Side-chain swaps in a nanobody against a Puccinia striiformis HPt domain protein

The nanobody covers two kinds of surface on its target, an HPt domain-containing protein from Puccinia striiformis. One is a helical face where charged side chains border a hydrophobic patch, and the other is a loop at the N-terminus.

Target sequence: MSLWKVSKRQTESDHNPLSFVALQVLDTVVLTGLVQKFGESRLEEFIEGYRTRSINTIRAMEELLGDLERLAAEAKYLRGWAARLGATRVHALCTQIMVQSRSNPLNHEQDQIGAKVMLLYRQNARANQLLQQVLASRRGQ

Starting nanobody: QLQLVESGGGLVQAGGSMRLSCAASRNLGIGTLGWHRQAPGKQRELVAKIQFSNADMADSVKGRFTISRDNTKNTVYLQMNSLKVEDTAVYYCAKKRVIDGEEYWGQGTQVTVSS

All structures here are predicted, and every binding outcome is computed from them rather than measured. Residues are numbered sequentially along each chain, not by an antibody scheme. Each mutant is made from, and compared with, the current lead, the best design so far.

1. Following I30->Y in CDR1 and I99->S in CDR3, the complex is predicted to be more stable. Y30 keeps the isoleucine's contacts with target E62, L65 and G114, trades V117 and M118 for L64, and adds a backbone hydrogen bond with E62. S99 gives up packing against target I58 and E62, but its hydroxyl bonds to E62 and its backbone to Y121. This mutant cannot separate the two swaps, and both pass into the new lead.

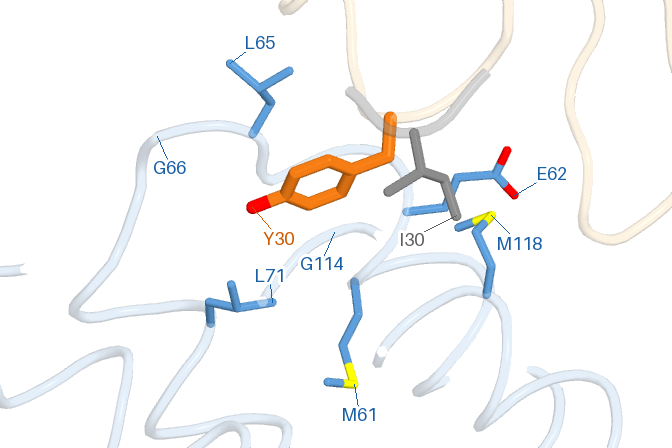
I30->Y near target E62, L65 and G114, with the old side chain gray, the new one orange and target residues blue. Each close-up shows one of several predicted models, with close polar atoms joined by dashes; the text goes by what most predictions agree on, which may be fewer bonds.

2. The predicted effect of F52->L in CDR2 is neutral. Phenylalanine lies against target D111, G114, A115 and M118, whereas leucine reaches only G114 and M118. A smaller hydrophobic group seems adequate, perhaps helped by new contacts such as binder Q51 with target M118. The current lead keeps F52.

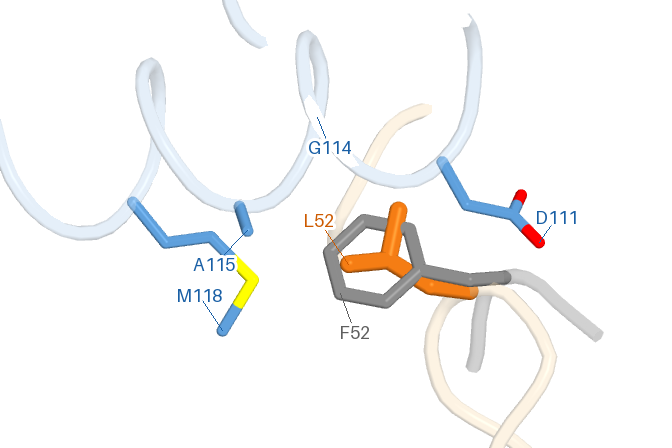
F52->L beside target D111, G114, A115 and M118.

3. Given L28->N in CDR1, the model expects greatly diminished binding. L28 has no steady contact with the target, and the mutant cannot be placed with confidence, so contacts do not explain the loss. The leucine, which stays, may support the shape of its loop.

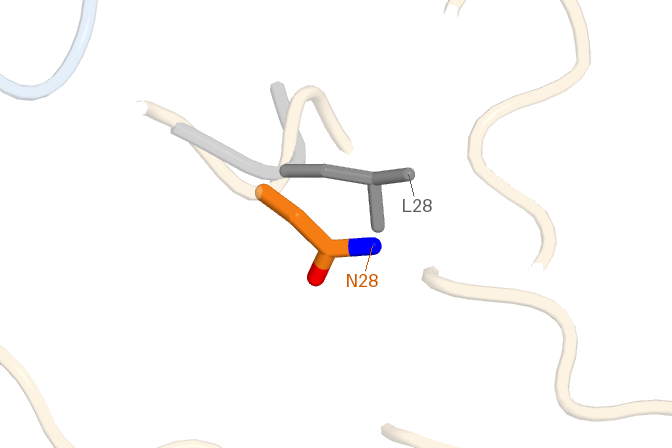
L28->N, with no target residue near enough to draw.

4. With N27->V in CDR1 and R97->N in CDR3, the binder's predicted hold loosens sharply. In the current lead, N27 hydrogen-bonds to the backbone of target L65, and R97 forms a salt bridge with target E63. The replacements cannot reproduce those interactions, and no reliable pose emerges. Either swap could be responsible, and neither is kept.

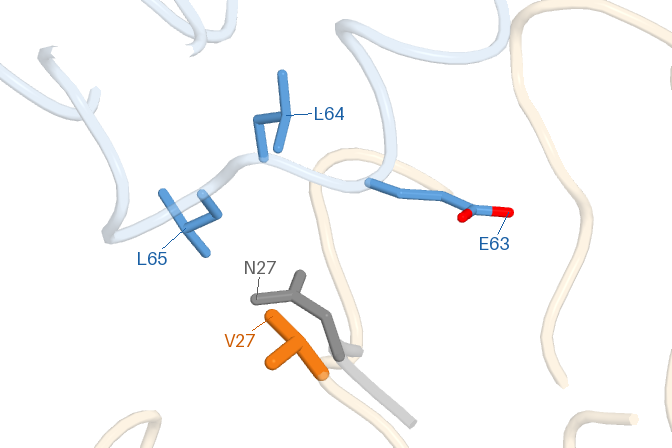
N27->V near target E63, L64 and L65.

5. Following F52->K, the modelled complex is far less stable, and its arrangement is uncertain. Since leucine is tolerated here, the likely problem is placing a charge against the nonpolar patch of target G114, A115 and M118. F52 stays.

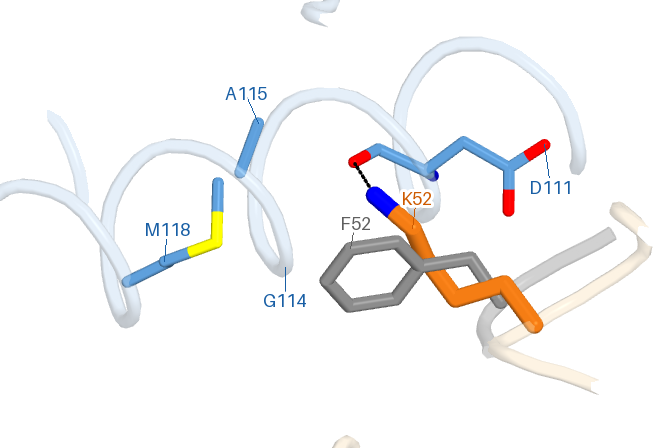
F52->K beside target D111, G114, A115 and M118.

6. The computed effect of N27->Y with Y30->I is detrimental. Y27 still touches target L65 but loses the hydrogen bond to its backbone. I30 regains target V117 and M118 while giving up the backbone bond with E62. Elsewhere, the salt bridge from binder K95 to target E63 disappears. The lost polar contacts may outweigh the recovered packing, and the current lead stands.

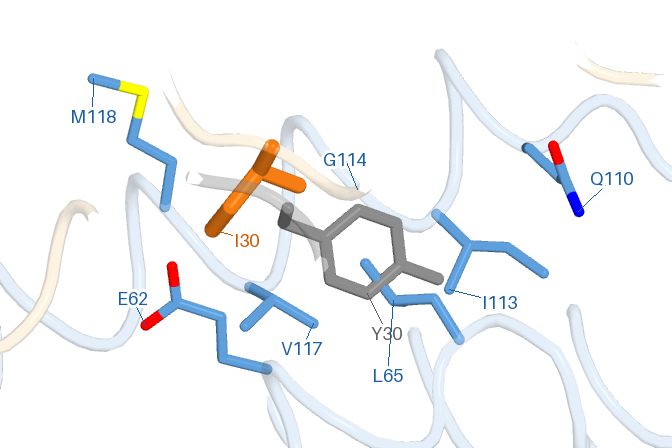
Y30->I among target E62, L65, G114, V117 and M118.

7. Given K96->Y in CDR3, the model expects greatly improved binding. Lysine rests against target W4 in the N-terminal loop, while tyrosine contacts both W4 and M1. An aromatic ring probably suits these nonpolar neighbours better than a flexible, charged chain. Although binder W105 loses touch with target L3, this mutant becomes the current lead.

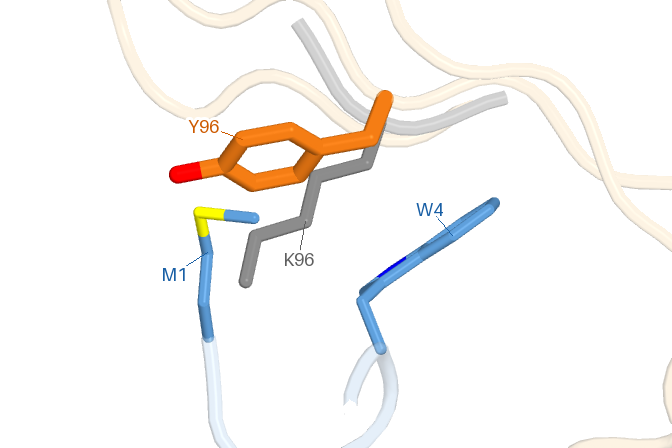
K96->Y beside target M1 and W4.

8. With N27->Y alone, the predicted hold on the target loosens greatly, and no dependable pose is found. Asparagine's small amide bonds to the backbone of target L65, a role the bulky ring probably cannot fill. This fits both earlier losses involving position 27, and N27 stays.

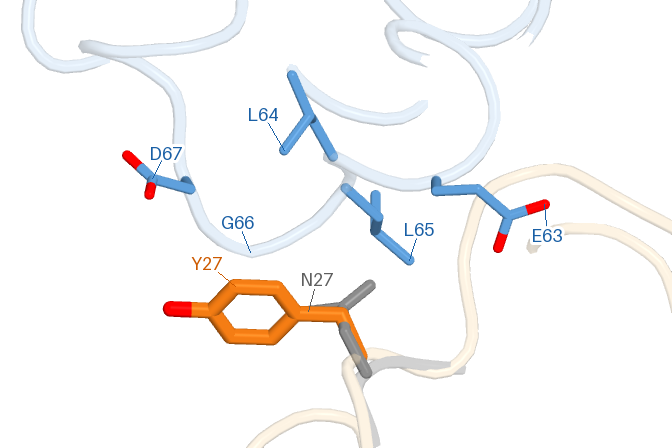
N27->Y near target E63, L65, G66 and D67.

9. Following V98->L in CDR3, the complex is predicted to be much less stable. Both residues make a backbone hydrogen bond to target E62 and lie against M118 and Y121, so the contacts leave the drop unexplained. Leucine's shape may fit poorly, and the swap is dropped.

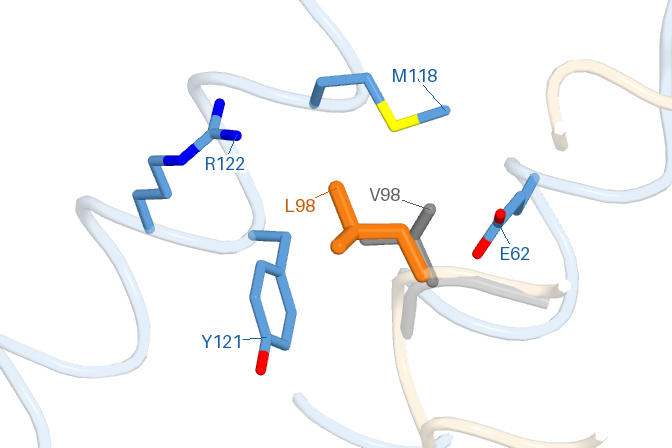
V98->L near target E62, M118, Y121 and R122.

10. The predicted effect of L33->M in CDR1 with K95->M in CDR3 is strongly detrimental. L33 only grazes target W4, while K95 forms a salt bridge with target E63 that methionine cannot make. Losing that charge pair is a plausible cause, but with paired swaps and no trustworthy pose, blame cannot be assigned. Neither is carried forward.

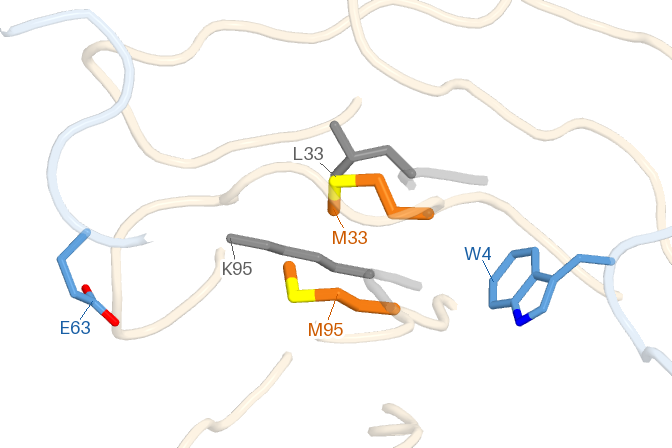
K95->M and L33->M with target W4 and E63.

11. Given Y96->M, binding is expected to be greatly diminished. Methionine keeps the contact with target W4 but misses M1, as lysine does. Hydrophobicity alone therefore seems insufficient, and the broad ring may be needed to span both residues. Y96 stays.

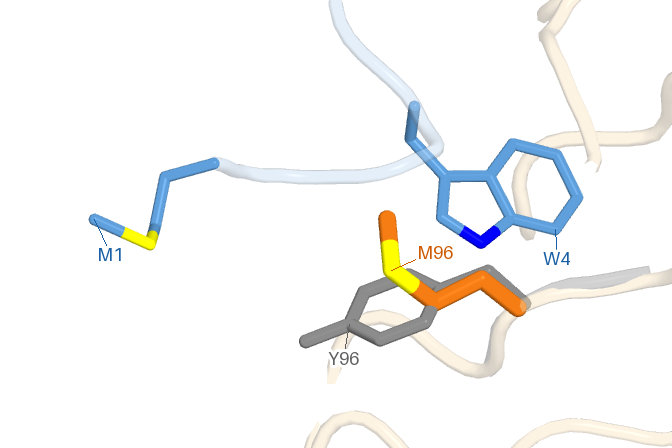
Y96->M beside target M1 and W4.

12. With Y30->I alone, the modelled hold loosens drastically, leaving the binder's position unresolved. In the current lead, Y30 covers target E62, L65, G114 and V117 and shares a backbone hydrogen bond with E62. The ring may seat CDR1 so that this bond can form. This isolated reversal suggests that Y30 matters in its own right, and it is retained.

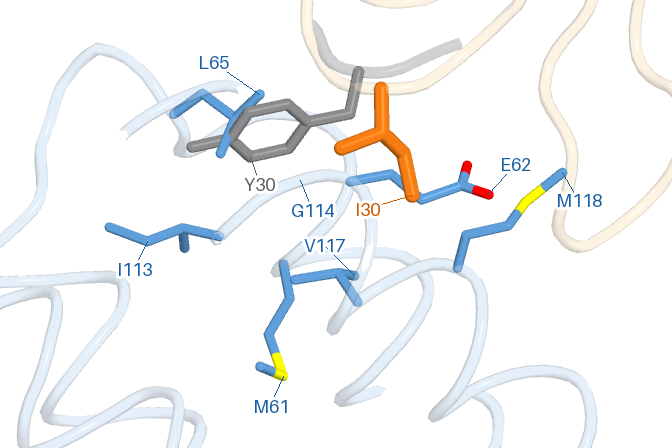
Y30->I among target M61, E62, L65, G114 and V117.

13. Following S53->Y in CDR2, the predicted complex is far less stable. Serine hydrogen-bonds to target D111 through both backbone and side chain, whereas tyrosine merely leans against it. Binder Y96 also loses target M1. The large ring probably prevents the close approach that those bonds need, and S53 stays.

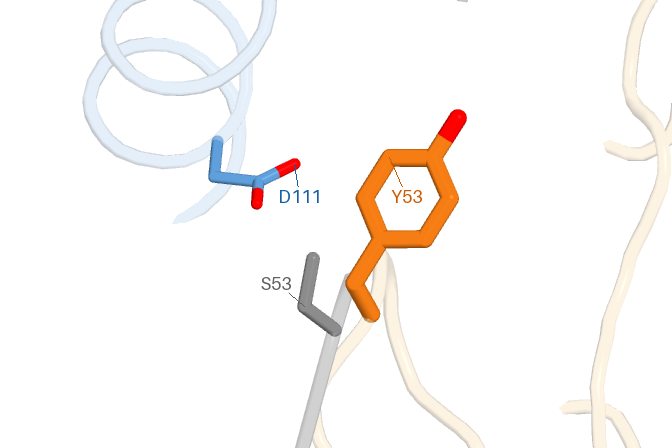
S53->Y next to target D111.

14. The computed effect of V98->F is favorable. Phenylalanine preserves the backbone bond to target E62 and the contacts with M118 and Y121, and adds packing against E62 and V117. Because leucine fares badly here, the gain probably reflects the flat ring's shape and reach more than added bulk. This mutant becomes the current lead.

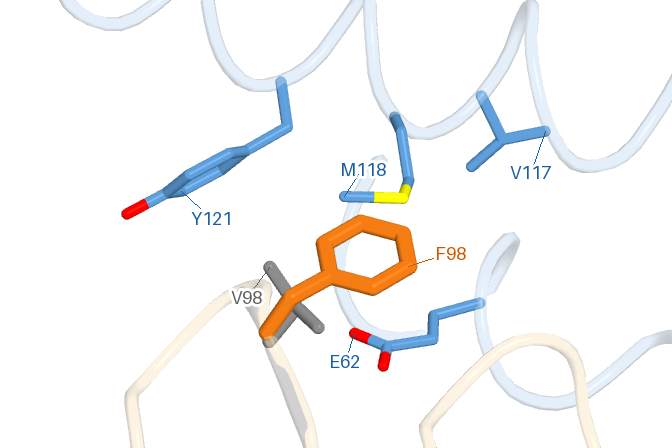
V98->F among target E62, V117, M118 and Y121.

15. Given R97->Y in CDR3, the model expects diminished binding. Tyrosine keeps the packing against target R59, E62 and E63 and removes a positive charge near R59. However, the salt bridge with E63 becomes a hydrogen bond, and binder S99 loses contact with target Y121. The charge pair seems worth the nearby repulsion, and R97 stays.

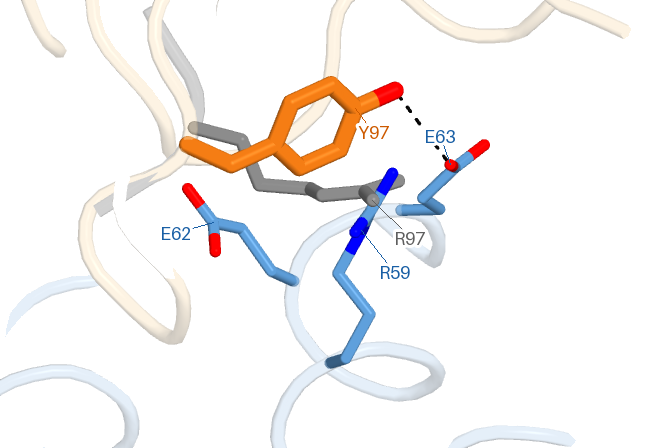
R97->Y beside target R59, E62 and E63.

16. With K49->Q in CDR2, the predicted hold is essentially unchanged. Lysine hydrogen-bonds to the backbone of target W4 and K5. Glutamine keeps the K5 bond and packs against both residues, which suggests that a positive charge is dispensable here. The current lead keeps K49.

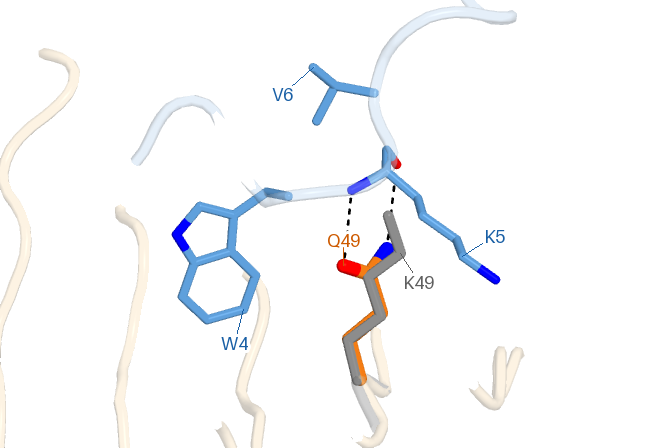
K49->Q along target W4, K5 and V6.

17. Following D100->Q in CDR3, the modelled complex is about equally stable. Glutamine still touches target R59 but loses the salt bridge. Binder R97 also no longer sits close to the like-charged R59, which may offset the loss. D100 stays.

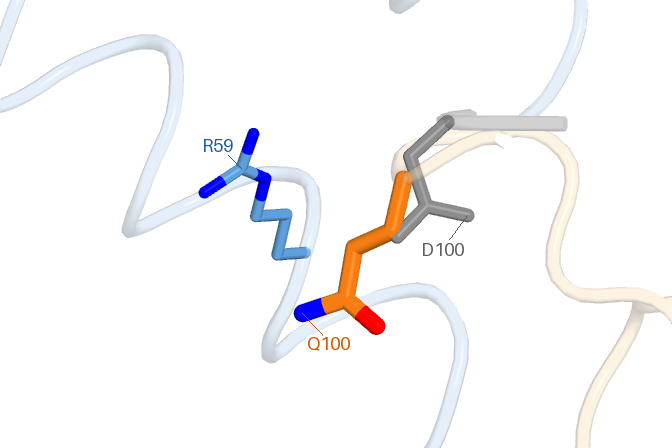
D100->Q next to target R59.

The best design overall is mutant 14, which carries I30->Y, K96->Y, V98->F and I99->S and is predicted to bind far better than the start, with a confidently modelled interface.

Final nanobody: QLQLVESGGGLVQAGGSMRLSCAASRNLGYGTLGWHRQAPGKQRELVAKIQFSNADMADSVKGRFTISRDNTKNTVYLQMNSLKVEDTAVYYCAKYRFSDGEEYWGQGTQVTVSS

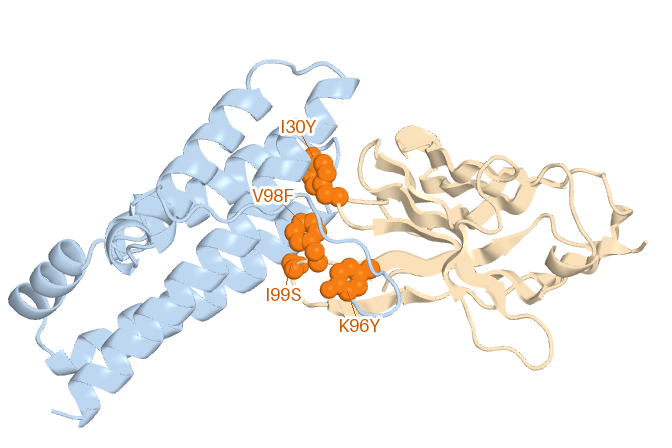
The final complex, with the target pale blue, the binder pale orange and side chains that differ from the start as orange spheres.

Against this target, the predictions favor aromatic side chains on the nonpolar patches: tyrosine at binder position 96 against target M1 and W4, tyrosine at 30 over target L65, G114 and V117, and phenylalanine at 98 against target V117, M118 and Y121. Binder position 52 accepts either phenylalanine or leucine.

Around these, they favor small hydrogen-bonding residues, with binder N27 at the backbone of target L65 and binder S53 at target D111. Binder S99 bonds to target E62, though its contribution is never isolated. Positive charge facing target E63 also appears useful, more clearly for binder R97 than for K95, while the charges at binder positions 49 and 100 can each give way to glutamine.

The predictions argue against bulky rings at binder positions 27 and 53, lysine at 52 and asparagine in place of L28. They also disfavor isoleucine at 30, methionine at 96 and leucine at 98, where the shape of a side chain appears to count as much as its hydrophobicity.